Student: The target is an EfeO-type cupredoxin-like domain-containing protein from Polycladomyces: MKKGMTTLAIAMSLMLGLVGCAGGNQSQQSGKTSGQVIEISASNFQFKPNKIEIPANKDVTLKLKVANGMHSLEVPGLDVNLQGDGETAVVRAKPGTYPFFCNIPCGVGHAKMKGTIVAK

The starting minibinder is: DEAEEDFRQFQAGLREEWREERSRVSQRAFIRHMVRIIRRVRGPSFNERQVPRYERFVRDYVRANP

In silico complex, binder last:
């Protein structure tokens, strides 16, 4: 059929499906970077650094490095959940304090694996 | 080796996590949450064949320790 299917409805559907989309920025397994890169090292049983200051309202790349064991980096307030060594997320945070933690039961010290990101 | 050590560490961590959470969440919700985590884990000594024993430990431990 050569009529091209008057795709106006497709465009409307696409717009509705994209409402609220900031797509792709934090859903990447790794590879994307934007702005300052902050590497956070996870080991049994701590993050280094565990207190991080970032610029508010600017792109920052969080990168997880797993030095030993099995660890993740979850930052609920920024919708970040990195599950392995080398994974990255690009975030843009409003001013505030954002707790982070490991969500894998990684050992007896697991409950101590937490920290904060302060956006200013 | 590293895979067995990772599993032993997971078991210890899970026992602590359930002890802390069992007054706040149901067994079913906790198990479902941990299974989602296990299925997403990436690591050099972790592979998909290990998933069943991690999931089995979660279910067995939580159900045995209400």
């Amino acid at each position: 059929m050569k009529k091209g299917m008057t795709t106006l409805a497709i465009a409307m559907s696409l717009m509705l499906g994209l409402v609220g989309c900031a797509g792709g920025n934090q859903s990447q397994q790794s590879g994307k970077t934007s702005g300052q890169v902050i590497e956070i090292s996870a080991s049994n049983f701590q993050f280094k650094p565990n207190k991080i200051e970032i610029p508010a309202n600017k792109d920052v790349t969080l990168k997880l490095k797993v030095a030993n064991g099995m660890h993740s980096l979850e930052v609920p307030g920024l919708d970040v959940n990195l599950q392995g060594d080398g994974e990255t997320a690009v975030v843009r945070a409003k001013p505030g304090t954002y707790p982070f933690f490991c969500n894998i039961p990684c050992g007896v010290g697991h409950a101590k694996m937490k920290g904060t990101i302060v956006a200013k | 080796d590293e895979a067995e050590e990772d599993f032993r560490q997971f078991q210890a961590g899970l026992r602590e996590e359930w002890r802390e959470e069992r007054s706040r969440v149901s067994q079913r919700a906790f198990i479902r949450h941990m299974v989602r985590i296990i299925r997403r884990v990436r690591g050099p000594s972790f592979n998909e064949r290990q998933v069943p024993r991690y999931e089995r430990f979660v279910r067995d431990y939580v159900r045995a320790n209400p």

Tutor: Every structure and change in binding here is computed, not measured.

Student: The first mutant combines D6N and G43F. The binder's Asp6, in helix 1, rests on target Met70, while its loop residue Gly43 has no steady contact. What happens?

Tutor: Predicted binding is much stronger, so this becomes the reference. Asn6 still meets Met70, and Phe43 lies against the target's Val66, Met70, Gln83, Gly84 and Asp85. The ring probably covers surface that glycine left bare, though neither edit is isolated.

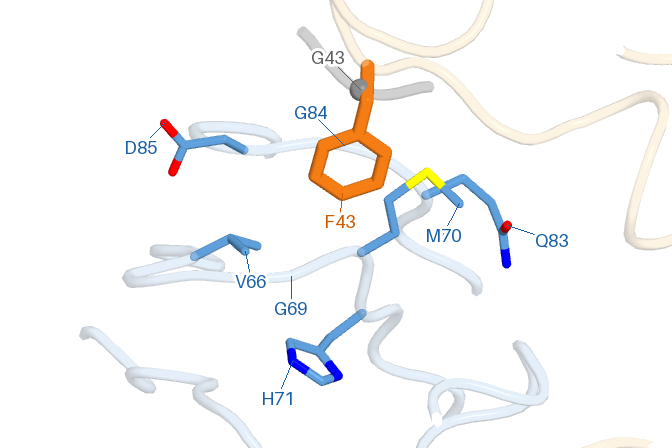
G43F near target Val66, Met70 and Gln83, with the old residue gray, the new orange and the target blue. Dashes in these pictures mark polar contacts in a single prediction; the discussion ignores those that don't recur across predictions.

Student: What about A12Q with F43L? Ala12, in helix 1, grazes target Val108, and Phe43 covers that Met70 patch.

Tutor: It underperforms in silico. The binder shifts, Gln12 meets Val108, and Leu43 loses target Gln83. Leucine may be too small to replace the ring.

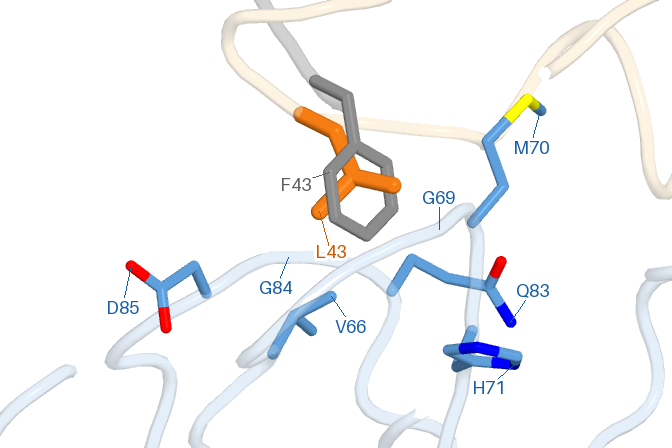
F43L beside target Val66, Met70 and Gln83.

Student: And R42G with F46Y, both in the loop? Arg42 shares a backbone hydrogen bond with target Gln83 and a salt bridge with Glu87. Phe46 touches target Met70.

Tutor: The pair is predicted to be very damaging, and no reliable placement emerges. Glycine cannot form the salt bridge and may loosen the loop, while tyrosine adds a hydroxyl near a greasy side chain. Either could matter.

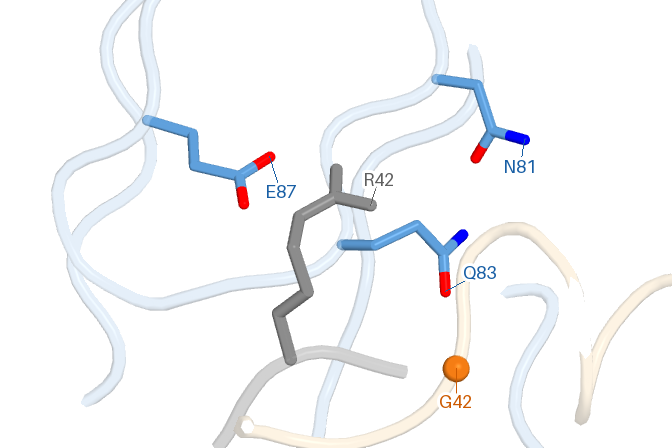
R42G, overlaid on the reference pose, near target Gln83 and Glu87.

Student: Next are N6R and E17R, in helix 1. Asn6 contacts target Met70, and Glu17 brushes target Met12 and His110.

Tutor: The calculation strongly disfavors them and cannot settle on a pose. Two long, positive side chains may suit this face poorly.

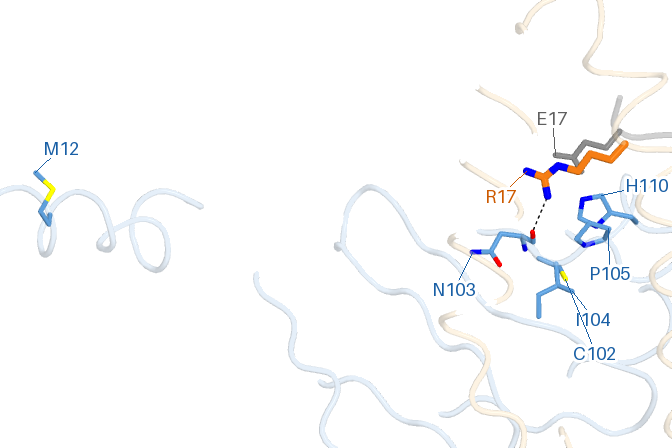
E17R near target Met12 and His110.

Student: Suppose E17A replaces that lightly touching glutamate, along with F10D? Phe10, in helix 1, leans on target Pro105.

Tutor: The modelled interface deteriorates sharply, leaving no dependable arrangement. Aromatic rings stack well on proline, so a charge there is plausibly costly, although losing Glu17 may contribute.

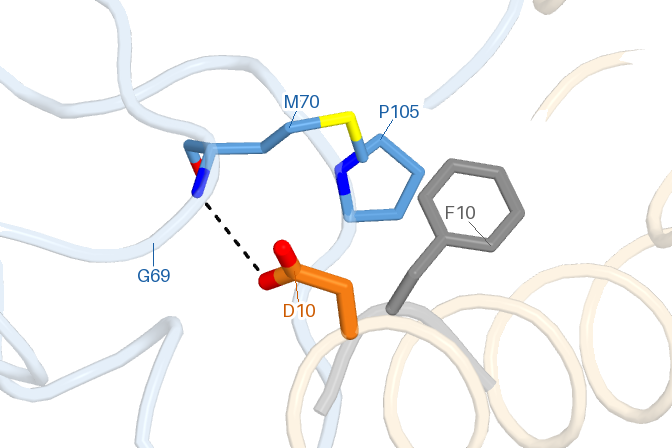
F10D near target Met70 and Pro105.

Student: How about Q9M and R40N? Gln9, in helix 1, forms a backbone hydrogen bond with target Gly107. Arg40, in helix 2, lies against target Gln83.

Tutor: These are predicted to be advantageous and join the reference. Met9 keeps the backbone bond and reaches target Phe45, while Asn40 only skims Gln83. Methionine against an aromatic ring could explain the gain.

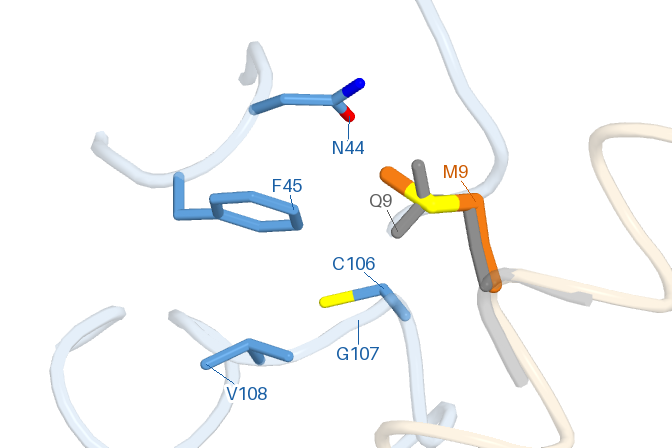
Q9M beside target Phe45 and Gly107.

Student: Then M34W with F43Y? Met34, in helix 2, touches target Pro105, and Phe43 sits on the Met70 patch.

Tutor: Predicted binding is far weaker, with no trustworthy pose. Tryptophan may crowd Pro105, and the added hydroxyl may also hurt.

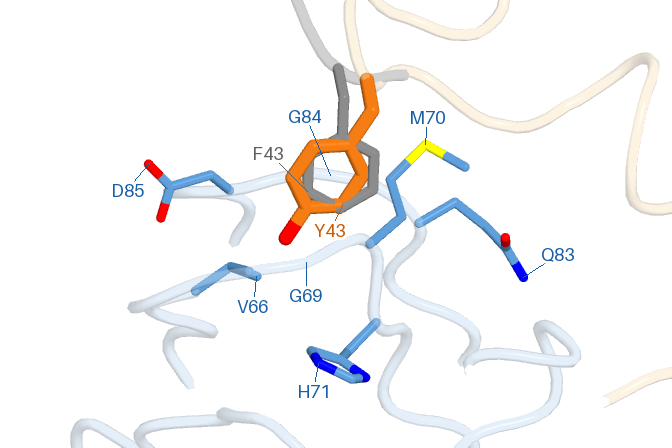
F43Y, overlaid on the reference pose, near target Val66, Met70 and His71.

Student: What of G13W and Y54M? Gly13, in helix 1, just reaches target Pro105, Cys106 and Gly107. Tyr54, in helix 3, contacts target Met70.

Tutor: This mutant underperforms badly in silico, and its placement is uncertain. Glycine probably lets the helix approach that target loop, leaving little room for tryptophan. The effect of Y54M cannot be separated.

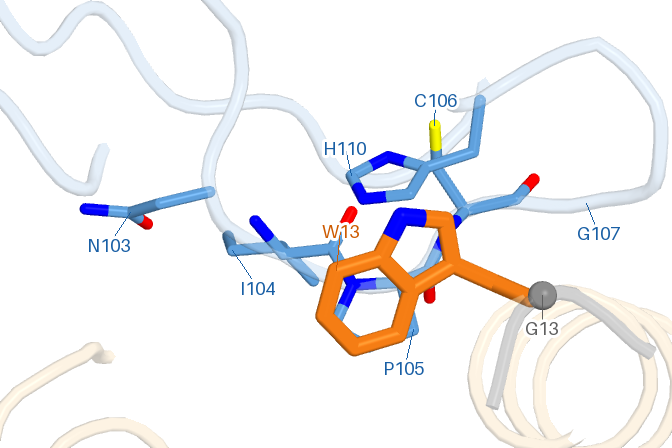
G13W, overlaid on the reference pose, near target Pro105, Cys106 and Gly107.

Student: And E20I with E55V? Glu20, in helix 1, grazes target Ala111, while Glu55, in helix 3, makes no lasting contact.

Tutor: The calculation favors them, so both are carried forward. Ile20 still only grazes Ala111 and Val55 has no steady partner, so the contacts don't explain the gain.

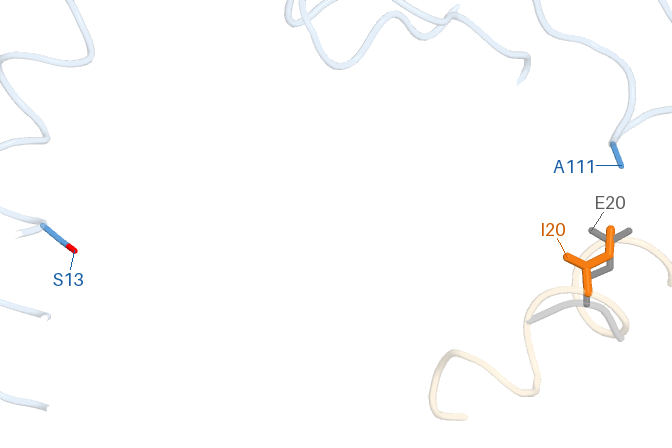
E20I near target Ser13 and Ala111.

Student: Now L14I with F43Y? Leu14, in helix 1, rests on target Pro105, and Phe43 on the Met70 patch.

Tutor: The modelled interface deteriorates. Ile14 keeps Pro105. Tyr43 hydrogen-bonds to the backbone of target His71 but loses Asp85, and binder Glu17 no longer nestles against target His110. The new bond apparently fails to compensate.

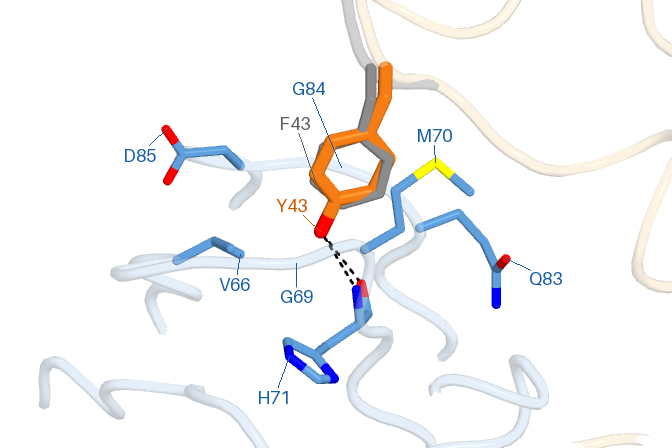
F43Y beside target Met70, His71 and Asp85.

Student: What if E16L accompanies F43W at that patch? Glu16, in helix 1, hydrogen-bonds to the backbone of target His110 and Ala111.

Tutor: That is predicted to be severely damaging. The binder moves, Trp43 keeps only Met70, Leu16 meets target Val108, and Glu17 loses His110. Leucine's side chain cannot hydrogen-bond, and tryptophan may be too bulky.

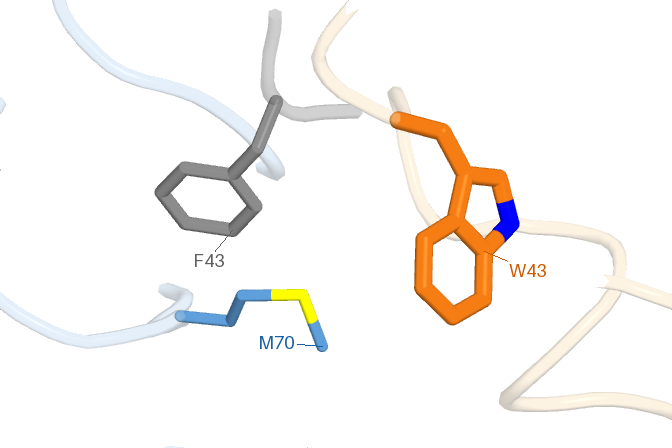
F43W, with the old binder overlaid on the new pose, beside target Met70.

Student: And I20M with F43Y? Ile20 brushes target Ala111, and Phe43's contacts include target Gln83 and Asp85.

Tutor: Predicted binding is much weaker. Met20 sits closer against Ala111, and Tyr43 bonds to the His71 backbone, but it loses Gln83 and Asp85, while Glu17's packing with His110 goes. Satisfying the hydroxyl may pull the ring out of place.

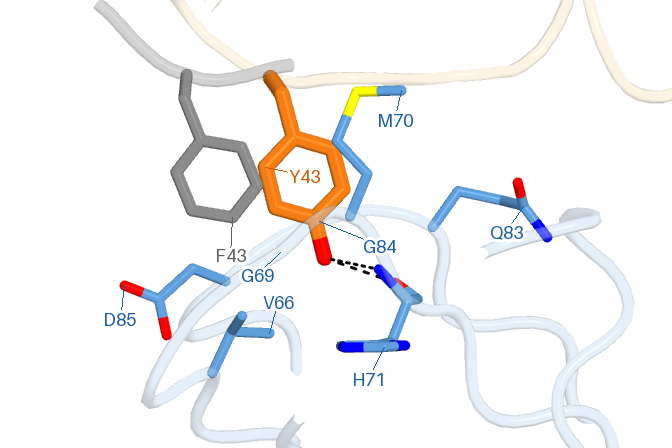
F43Y near target His71, Gln83 and Asp85.

Student: What about restoring aspartate with N6D, alongside F43Y? Asn6 and Phe43 both touch target Met70.

Tutor: The calculation disfavors it. Asp6 keeps Met70, while Tyr43 again trades Gln83 and Asp85 for His71. Every Tyr43 mutant so far trails its reference, which casts suspicion on tyrosine, though it never appears alone.

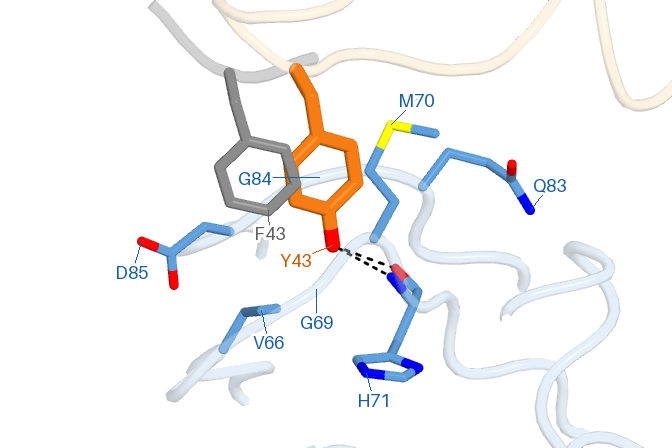
F43Y next to target Val66, Met70 and His71.

Student: How do R42Y and Y54R fare? Arg42 holds target Gln83 and Glu87, and Tyr54 now only skims target Met70.

Tutor: They underperform heavily in silico, without a convincing pose. Both replacements of Arg42 remove the charge that pairs with Glu87, suggesting it matters, though each comes with another edit.

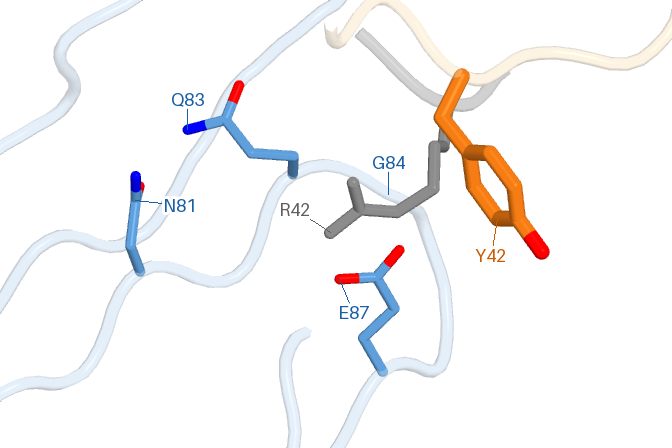
R42Y, overlaid on the reference pose, near target Gln83 and Glu87.

Student: Take A12L and F43I. Ala12 now lies against target Gly107, and Phe43 spans the Met70 patch.

Tutor: Predicted binding is weaker. Leu12 meets target Val108, Ile43 keeps only Val66 and Met70, and binder Met9 loses Phe45. Binder Ile37 and Arg42 gain backbone bonds to the target, but a branched side chain seems a poor substitute for the flat ring.

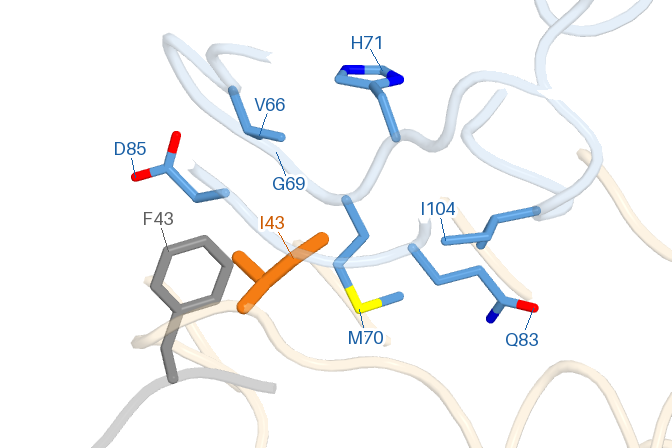
F43I near target Val66, Met70 and Gln83.

Student: And F43I at that patch with S45D? Ser45, in the same loop, grazes target Met70.

Tutor: The modelled interface deteriorates greatly. Ile43 retains only Met70, Asp45 has no steady contact, and Ala12 leaves target Gly107. Reduced coverage is again a likely cause, perhaps worsened by the new charge.

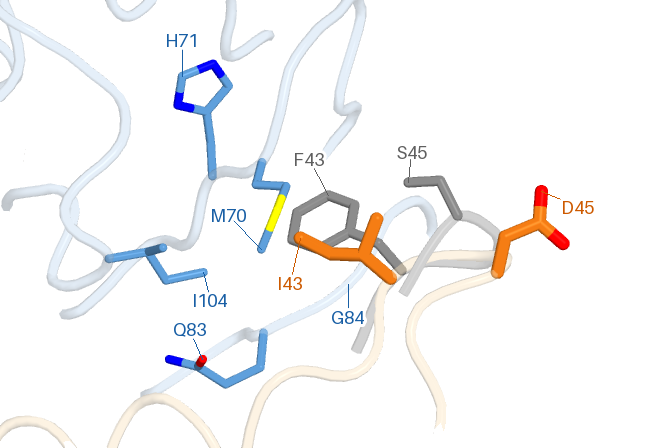
F43I with S45D, the old binder overlaid on the new pose, near target Met70 and Gln83.

Student: Which design comes out best overall?

Tutor: The one carrying D6N, Q9M, E20I, R40N, G43F and E55V. It far outperforms the start in silico, with a confidently predicted interface: DEAEENFRMFQAGLREEWRIERSRVSQRAFIRHMVRIIRNVRFPSFNERQVPRYVRFVRDYVRANP

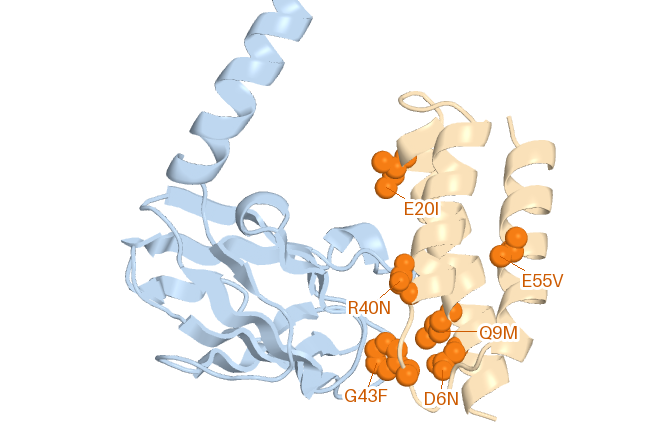
The final complex, with the target pale blue, the binder pale orange and the changed side chains as orange spheres.

Student: So what does this target want from a binder?

Tutor: The predictions favor nonpolar cover on two patches. Around target Met70, they prefer phenylalanine at binder position 43, supported by Phe46. Around target Ile104 and Pro105, the binder supplies Phe10, Leu14, Met34, Ile37 and Val41, with Met9 reaching nearby Phe45. Polar anchors complete the modelled interface: binder Arg42 with target Gln83 and Glu87, and binder Glu16 and Glu17 with target His110.

With the caution that all edits come in pairs, the predictions argue against losing those anchors, putting charge at binder position 10, adding bulk at 13 or 34, or replacing Phe43 with leucine, isoleucine, tyrosine or tryptophan.